Substitution variants of a minibinder against 2-oxoacid:ferredoxin oxidoreductase subunit gamma

The target was 2-oxoacid:ferredoxin oxidoreductase subunit gamma from Spirochaetota.

Target sequence: MREEIVIGGFGGQGVILAGNLLAWAAMQSGYEVTAMFSYGAEMRGGTANTSVIISSDPVGSPVVLNPTMALLMNDGSIEKYIPQMKPGALCLINSSVCRAAPSGNGLRYIFIPANELASRAGEVKSANIVMLGCLLAAAGVAEIKNMEQAVEIYFKKKKNDLIKFNLAALAAGFSYKL

Starting binder sequence: DEEELKEFLKDIFGDEEGEVGSKAFKMWLPNAEIKLPKERKKKLKPGGTLNIDMSADPKTKKVLIKITYKNN

The predicted pose of the binder on its target:
């Protein structure tokens, strides 16, 4: 198994956290993991990009040229990554914040209202965690129990409600398109 | 080192995202080696990039995190 995953969005949308949680959960699930967190002060964009490679075998280069999966949380990331996706790749799009609704291109699309689902789970800032839950349901790149543990570790010294809300957000994403 | 990582990420990403990033990377610290750039960093200039490369070995649980910084 080898999956090459990009996570794109604005700063403040939890791109860094999502990438770290995914990488941690995949490593705990027994996979080789590389991640590249690349932050360009692109003249017009200011987008944050994370790539994670999850593999049964050693990973040579952390660079992702043709992603097999994408978590896209703004229109700029949709425009950037859709043309680069490998045929048959999976695109998860947060429809709460993206206006673009791409189709075709030989790709699979899941449109998820992650901000609404996160708000209903208790905390709208957990939309990135909803997206991760949806990814795990659509592609077995990590065991959900290891992602739950990652959430518990990250939020350990915060209010107990934040752990509860983020675990609920994870479950909401995981259940969205069963 | 921990405070240096926090201030470095805040300088690059701003206060809010820098705080989130610092906490996220601290998840790895019991088993992680983190290498920061030697030079003091100012905010990322237009056209510049910051790269944080991570590798994690599931057999040894060892993690290498390398931060590199490029202004053009």
């Amino acid at each position: 198994m080898r999956e090459e995953i990009v996570i794109g969005g604005f700063g403040g949308q939890g791109v860094i956290l999502a990438g770290n949680l995914l990488a941690w959960a995949a490593m705990q699930s027994g996979y080789e993991v590389t991640a590249m967190f690349s932050y360009g002060a692109e003249m017009r964009g200011g987008t944050a990009n994370t790539s994670v490679i999850i593999s049964s075998d050693p990973v040579g280069s952390p660079v992702v040229l043709n992603p097999t999966m994408a978590l896209l949380m703004n229109d700029g990331s949709i425009e950037k990554y859709i043309p680069q996706m490998k045929p048959g790749a999976l695109c998860l799009i947060n429809s709460s914040v993206c206006r673009a609704a791409p189709s075709g291109n030989g790709l699979r699309y899941i449109f998820i209202p992650a901000n609404e689902l996160a708000s209903r789970a208790g905390e709208v800032k957990s939309a990135n965690i909803v997206m991760l839950g949806c990814l795990l349901a659509a592609a077995g790149v990590a065991e959900i129990k290891n992602m739950e543990q990652a959430v518990e570790i990250y939020f350990k010294k915060k209010k107990n409600d934040l752990i509860k809300f983020n675990l609920a957000a994870l479950a909401a994403g995981f259940s969205y398109k069963l | 080192d921990e405070e240096e990582l926090k201030e470095f990420l805040k300088d690059i990403f701003g206060d809010e995202e820098g705080e989130v990033g610092s906490k996220a990377f601290k998840m790895w610290l019991p088993n992680a080696e983190i290498k920061l750039p030697k030079e003091r960093k100012k905010k990322l200039k237009p056209g510049g990039t910051l790269n944080i490369d991570m590798s994690a070995d599931p057999k040894t649980k060892k993690v290498l995190i390398k931060i590199t910084y490029k202004n053009n």

All structures and binding outcomes described here were predicted computationally, and none was measured.

The first variant, Trp28Lys/Met54Leu, had the starting binder as its parent sequence. Trp28, in the binder's second helix, had hydrogen-bonded to target Asn20 and rested against target Ala23, Trp24 and Met27. Met54, in the second strand, had paired backbones with target Ala35 and contacted target Phe37. The variant was predicted to be a major setback and was discarded. No reliable bound structure emerged, plausibly because a charged lysine suited the largely nonpolar patch poorly, although the two substitutions were not separated.

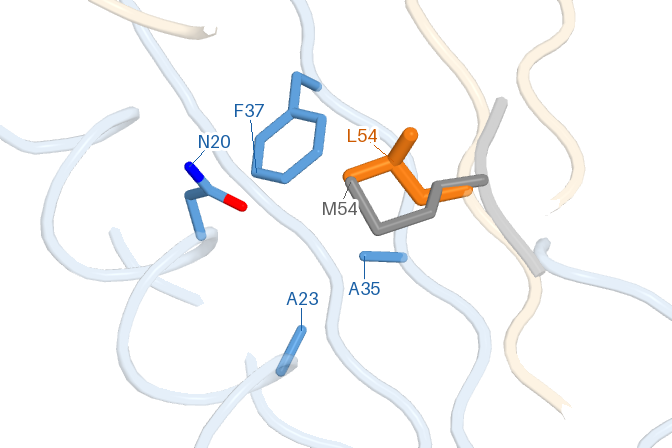
Met54Leu with target Asn20, Ala23, Ala35 and Phe37, showing the old side chain in gray, the new one in orange and target residues in blue. Only one of the repeated predictions is pictured each time, with dashes for its possible hydrogen bonds; the discussion ignores those that don't recur across predictions.

Trp28Asn/Ser55Leu replaced the same tryptophan and a second-strand serine that had only grazed target Val33 and Thr34. The modelled binder held the target far more loosely than the parent sequence did. It could not be placed with confidence. Asparagine can form hydrogen bonds but lacks a broad nonpolar face, so loss of the ring was again the likely cause.

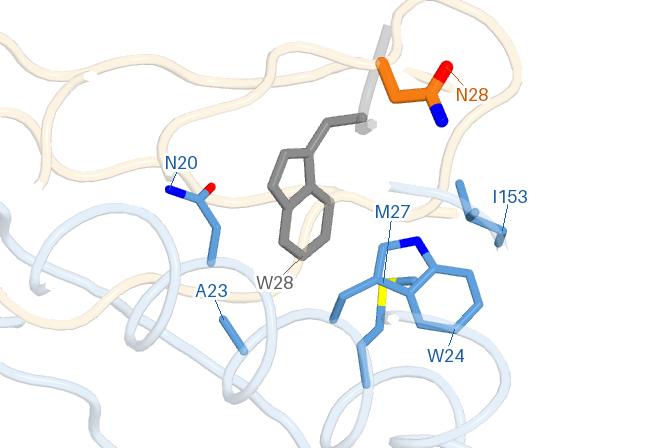
Trp28Asn, superimposed on the parent's pose, with target Asn20, Ala23, Trp24 and Met27.

Lys45Tyr/Ala56Tyr altered a loop lysine that had brushed target Ala41 and a second-strand alanine that had contacted target Met27 and paired backbones with target Val33. The substitutions made predicted binding weaker and were dropped. The bound arrangement was uncertain. A tyrosine at position 56 may have crowded the paired strands, but an effect of position 45 could not be excluded.

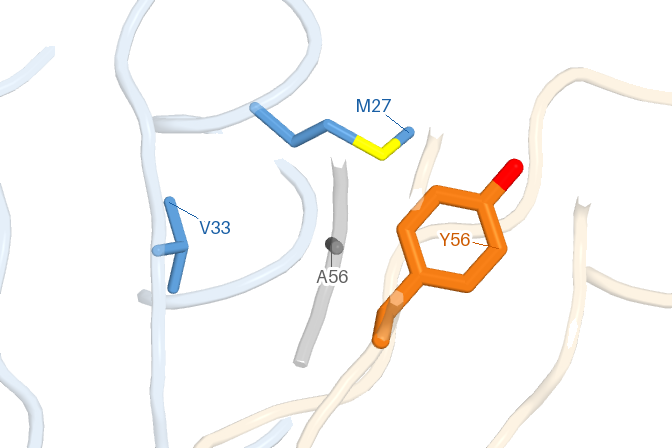
Ala56Tyr, superimposed on the parent's pose, with target Met27 and Val33.

Phe13Trp/Lys23Leu changed a first-helix residue lying against target Tyr39 and a second-helix lysine touching target Tyr154 and the like-charged Lys158. The binder was expected to bind about as tightly, and the parent sequence was retained. Trp13 reached target Ile16 as well as Tyr39, while Leu23 kept only the Tyr154 contact. Enlarging the ring and removing a possible repulsion apparently either mattered little or had offsetting effects.

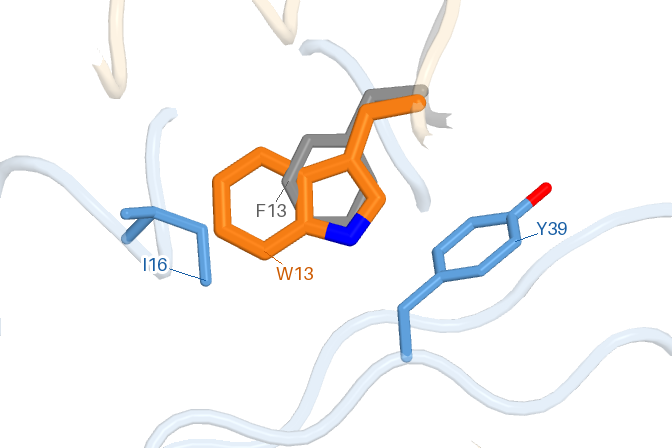
Phe13Trp with target Ile16 and Tyr39.

Met27Lys/Pro58Tyr involved the second helix and a loop. Binder Met27 had nestled among target Leu21, Trp24, Ala150, Ile153 and Tyr154, and Pro58 had lain against target Gly30, Tyr31 and Glu32. The pair was computed to be a severe setback and was rejected. No dependable complex was obtained. Burying a charge in the methionine's hydrophobic pocket was a likely cause, though losing the proline may have contributed.

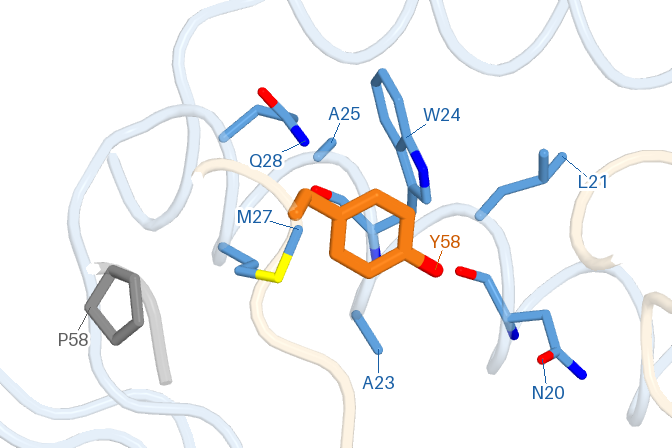
Pro58Tyr, superimposed on the parent's pose, with target residues including Trp24, Met27 and Gln28.

Leu50Trp enlarged a second-strand residue that had met target Tyr39 through both its side chain and a backbone hydrogen bond. In the prediction, the binder held on about as tightly as the parent sequence, which stayed in place. The hydrogen bond survived, but the side-chain contact disappeared, as did that of binder Leu44 with target Ala41. Binder Glu17 and Ala24 gained contacts with target Gly11 and Tyr154, respectively. Position 50 seemed to contribute mainly through its backbone.

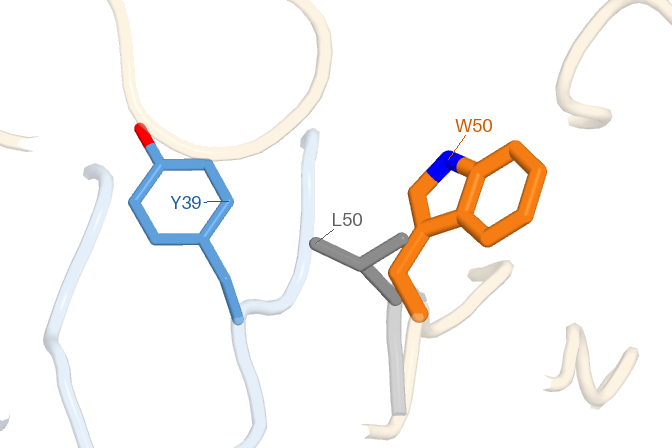
Leu50Trp with target Tyr39.

Trp28Phe/Leu50Met replaced the tryptophan bonded to target Asn20 and the leucine beside target Tyr39. It made no appreciable difference to predicted binding and was not adopted. Phe28 lacked the hydrogen bond yet still covered target Asn20, Ala23, Trp24 and Met27, and Met50 kept the backbone pairing. Set against the lysine and asparagine variants, this suggested that the aromatic surface at position 28 mattered more than the hydrogen bond.

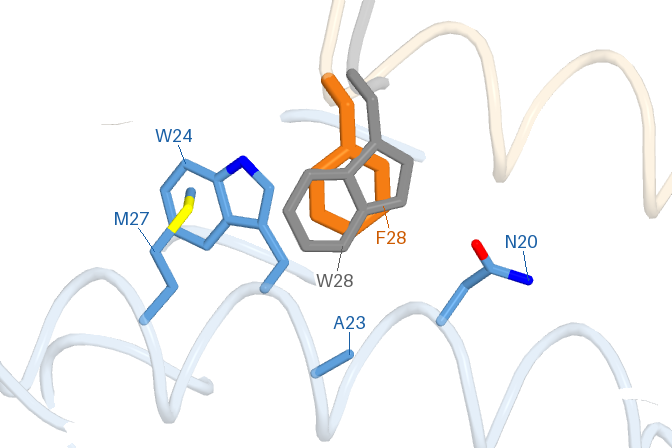
Trp28Phe with target Asn20, Ala23, Trp24 and Met27.

Gly21Phe added a side chain at a second-helix position that had made no consistent target contact. The binder was expected to bind more tightly, and this variant became the parent sequence. The ring lay against target Gly12, Gln13, Ile16 and Tyr39, probably covering surface that glycine had left bare. Binder Val20, Leu44 and Pro46 also gained contacts, while the Leu50 side chain lost touch with target Tyr39. Replacing a flexible glycine may additionally have steadied the helix.

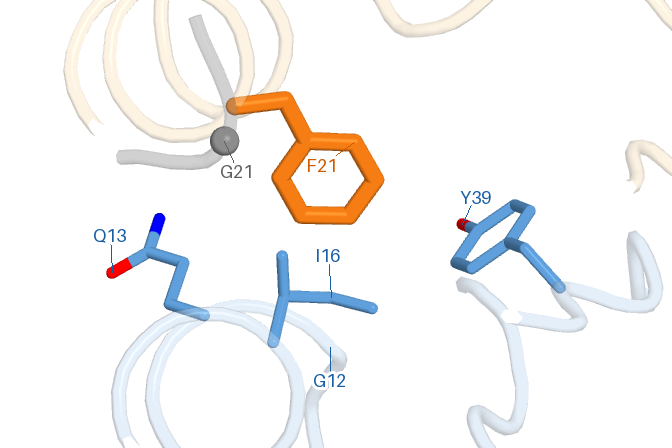
Gly21Phe with target Gly12, Gln13, Ile16 and Tyr39.

Ser55Thr/Asp57Glu changed two second-strand residues, the serine bordering target Val33 and Thr34 and an aspartate close to the like-charged target Glu32. The predicted result was a wash, and neither was kept. Thr55 settled against target Thr34, Glu57 only skimmed target Met27 and Glu32, and the binder's Met54 side chain lost contact with target Ala35. Both substitutions preserved the existing chemistry, which may explain the lack of effect.

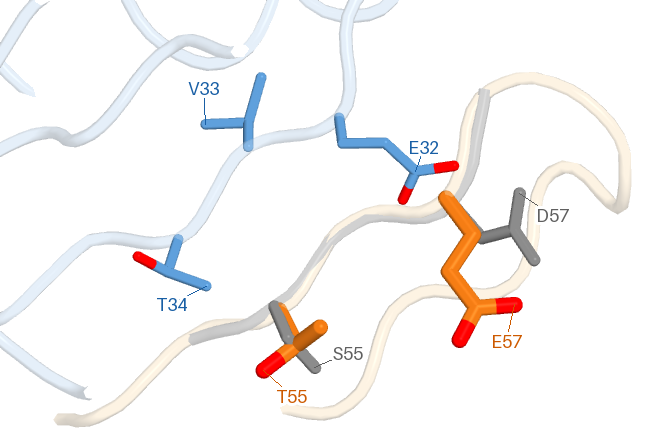
Ser55Thr/Asp57Glu with target Glu32, Val33 and Thr34.

Trp28Lys/Leu50Trp removed the tryptophan beside target Ala23, Trp24 and Met27 and introduced one where the binder's backbone paired with target Tyr39. The binder was predicted to hold on much more loosely than the parent sequence. No trustworthy binding mode was found. Because Leu50Trp alone had been neutral earlier, Lys28 was probably responsible, and the presence of Phe21 did not compensate.

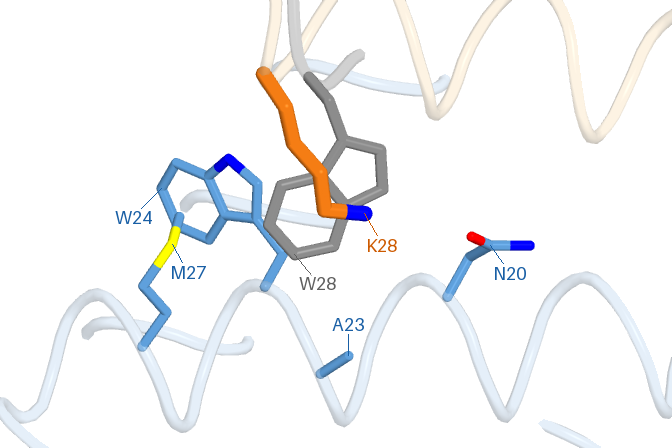
Trp28Lys with target Asn20, Ala23, Trp24 and Met27.

Gly48Gln/Ser55Glu fell near opposite ends of the second strand, where Gly48 had shared a backbone hydrogen bond with target Ala41 and Ser55 had lightly touched target Val33 and Thr34. The pair made computed binding stronger and was carried forward. Gln48 preserved the backbone bond, Glu55 contacted target Thr34, and binder Thr49 met target Ser38, although binder Pro46, Gly47 and Met54 lost interactions. A less flexible strand or the longer reach of Glu55 could have helped, but neither substitution was tested alone.

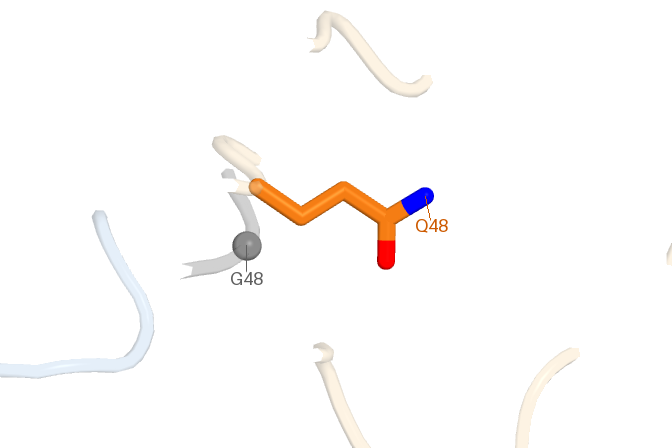
Gly48Gln, with no target residue near enough to be drawn.

Thr49Tyr/Met54Leu altered the same strand, where Thr49 had contacted target Ser38 and Tyr39, and Met54 had both touched and paired with target Ala35. Tighter binding was expected, and both substitutions entered the parent sequence. Tyr49 lay against target Ser38, and Leu54 kept only its backbone bond. The contacts did not explain the gain, since some were lost and none added. The result did suggest that Met54Leu had not been the main problem in the first variant.

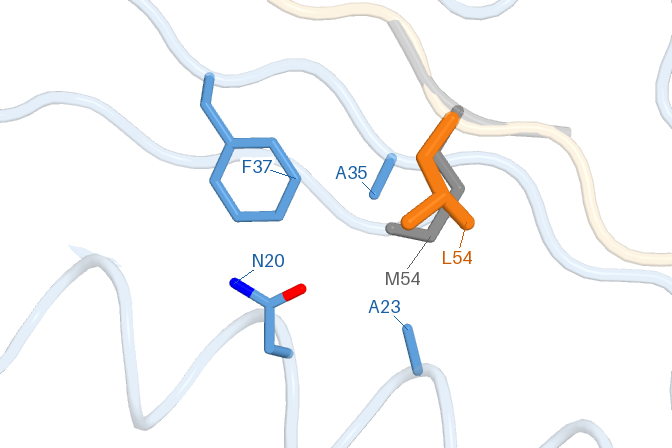
Met54Leu with target Asn20, Ala23, Ala35 and Phe37.

Lys23Val replaced the helical lysine lying against target Tyr154 and Lys158. It was a likely setback according to the prediction, so the lysine stayed. Val23 contacted target Tyr154 and Lys157, and binder Met27 reached target Ile153, but binder Phe25 lost contact with target Ile16, Asn20 and Phe37. Since leucine had been tolerated here alongside Phe13Trp, the poor fit of a beta-branched residue in a helix seemed a likelier cause than loss of the charge.

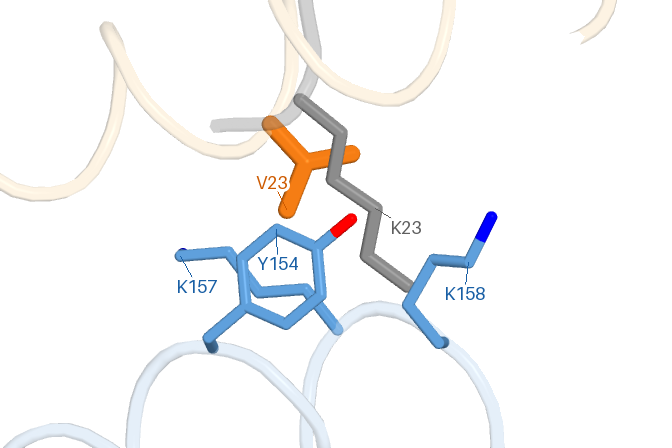
Lys23Val with target Tyr154, Lys157 and Lys158.

Ile52Tyr/Pro58Met changed a second-strand isoleucine, which had engaged target Phe37 through backbone and side chain, and the proline beside target Gly30, Tyr31 and Glu32. The modelled binder held on far more loosely than the parent sequence and was discarded. Tyr52 kept both Phe37 interactions and hydrogen-bonded to target Asn20, Met58 touched target Met27 and Gly30, and binder Phe25 again lost its contacts. Crowding by the tyrosine or a loop loosened by losing proline may have outweighed the new bond.

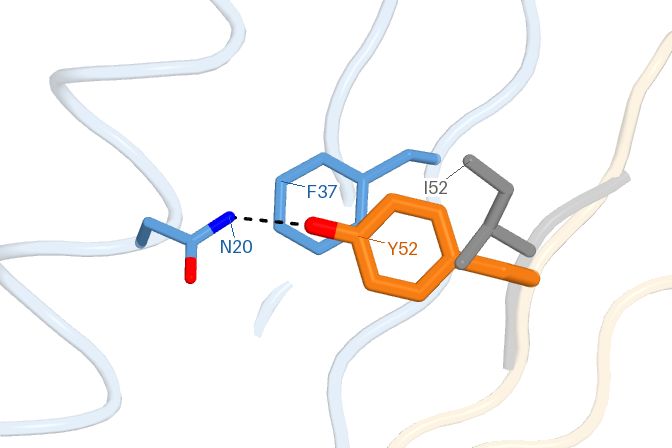
Ile52Tyr with target Asn20 and Phe37.

Asn51Leu replaced a second-strand residue that had hydrogen-bonded to target Ser38. It left predicted binding essentially no different and was not retained. Leu51 leaned on target Met36 instead, so a nonpolar contact apparently made up for the polar one.

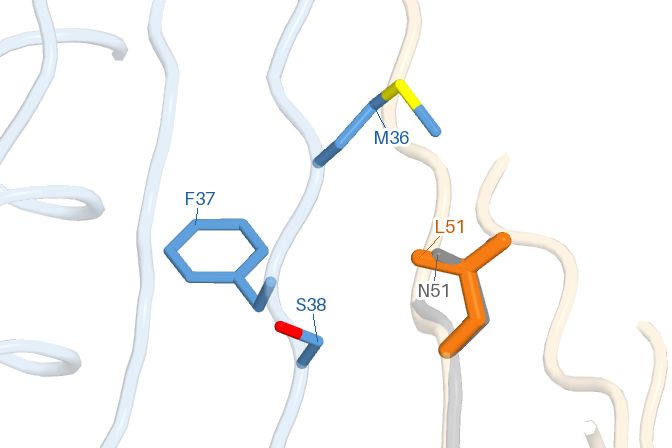
Asn51Leu with target Met36, Phe37 and Ser38.

Asp53Asn neutralized a second-strand residue in marginal contact with target Ala35 and Met36. The binder was expected to bind about as tightly, leaving the parent sequence unchanged. Asn53 remained peripheral, while binder Glu55 lost contact with target Thr34 and binder Lys61 lost a hydrogen bond to target Gln28. Neither the charge nor those interactions appeared essential.

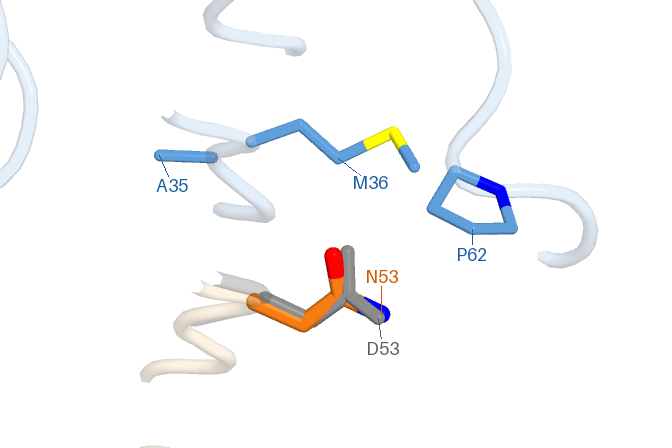
Asp53Asn with target Ala35, Met36 and Pro62.

Glu17Val/Pro46Met changed a second-helix glutamate that had grazed target Tyr39 and a loop proline at the fringe of target Ala41 and Glu42. The pair was predicted to be a wash and was set aside. Val17 rested against target Tyr39, Met46 stayed peripheral, and binder Glu16, Val20 and Phe21 gained interactions with target Gln13, Ile16 and Phe37, respectively. Binder Phe25 lost its contacts here too, so either the gains compensated or that loss alone did not account for the earlier setbacks.

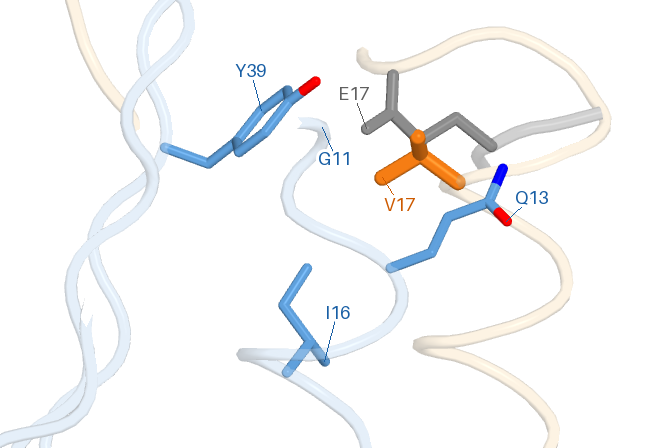
Glu17Val with target Gly11, Gln13, Ile16 and Tyr39.

The best design carried Gly21Phe/Gly48Gln/Thr49Tyr/Met54Leu/Ser55Glu. It was predicted to bind far better than the starting binder, with a confidently modelled interface.

Final binder sequence: DEEELKEFLKDIFGDEEGEVFSKAFKMWLPNAEIKLPKERKKKLKPGQYLNIDLEADPKTKKVLIKITYKNN

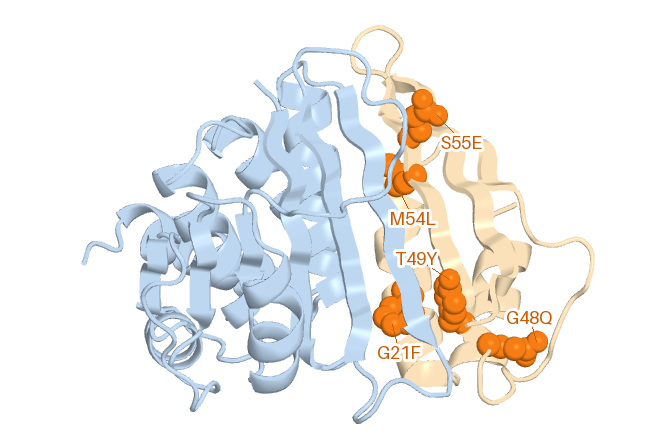
The final complex, with the target in pale blue, the binder in pale orange and side chains differing from the start as orange spheres.

Overall, the predictions favored a binder that combined a hydrophobic helix face with a strand paired to the target's own. On the helix, they favored phenylalanine at position 21 against target Ile16 and Tyr39, methionine at 27 in the pocket around target Leu21 and Tyr154, and tryptophan or phenylalanine at 28 over target Ala23, Trp24 and Met27. On the strand, binder positions 50, 52, 54 and 56 made backbone hydrogen bonds to target Tyr39, Phe37, Ala35 and Val33. Positions 50, 51 and 53 tolerated the replacements tried, while Gln48 with Glu55, and Tyr49 with Leu54, were favored as pairs.

The predictions disfavored lysine or asparagine at binder position 28 and valine at 23. They also argued against lysine at 27, tyrosine at 52 or 56, and replacement of Pro58, although each of those was seen only alongside another substitution that could have shared the blame.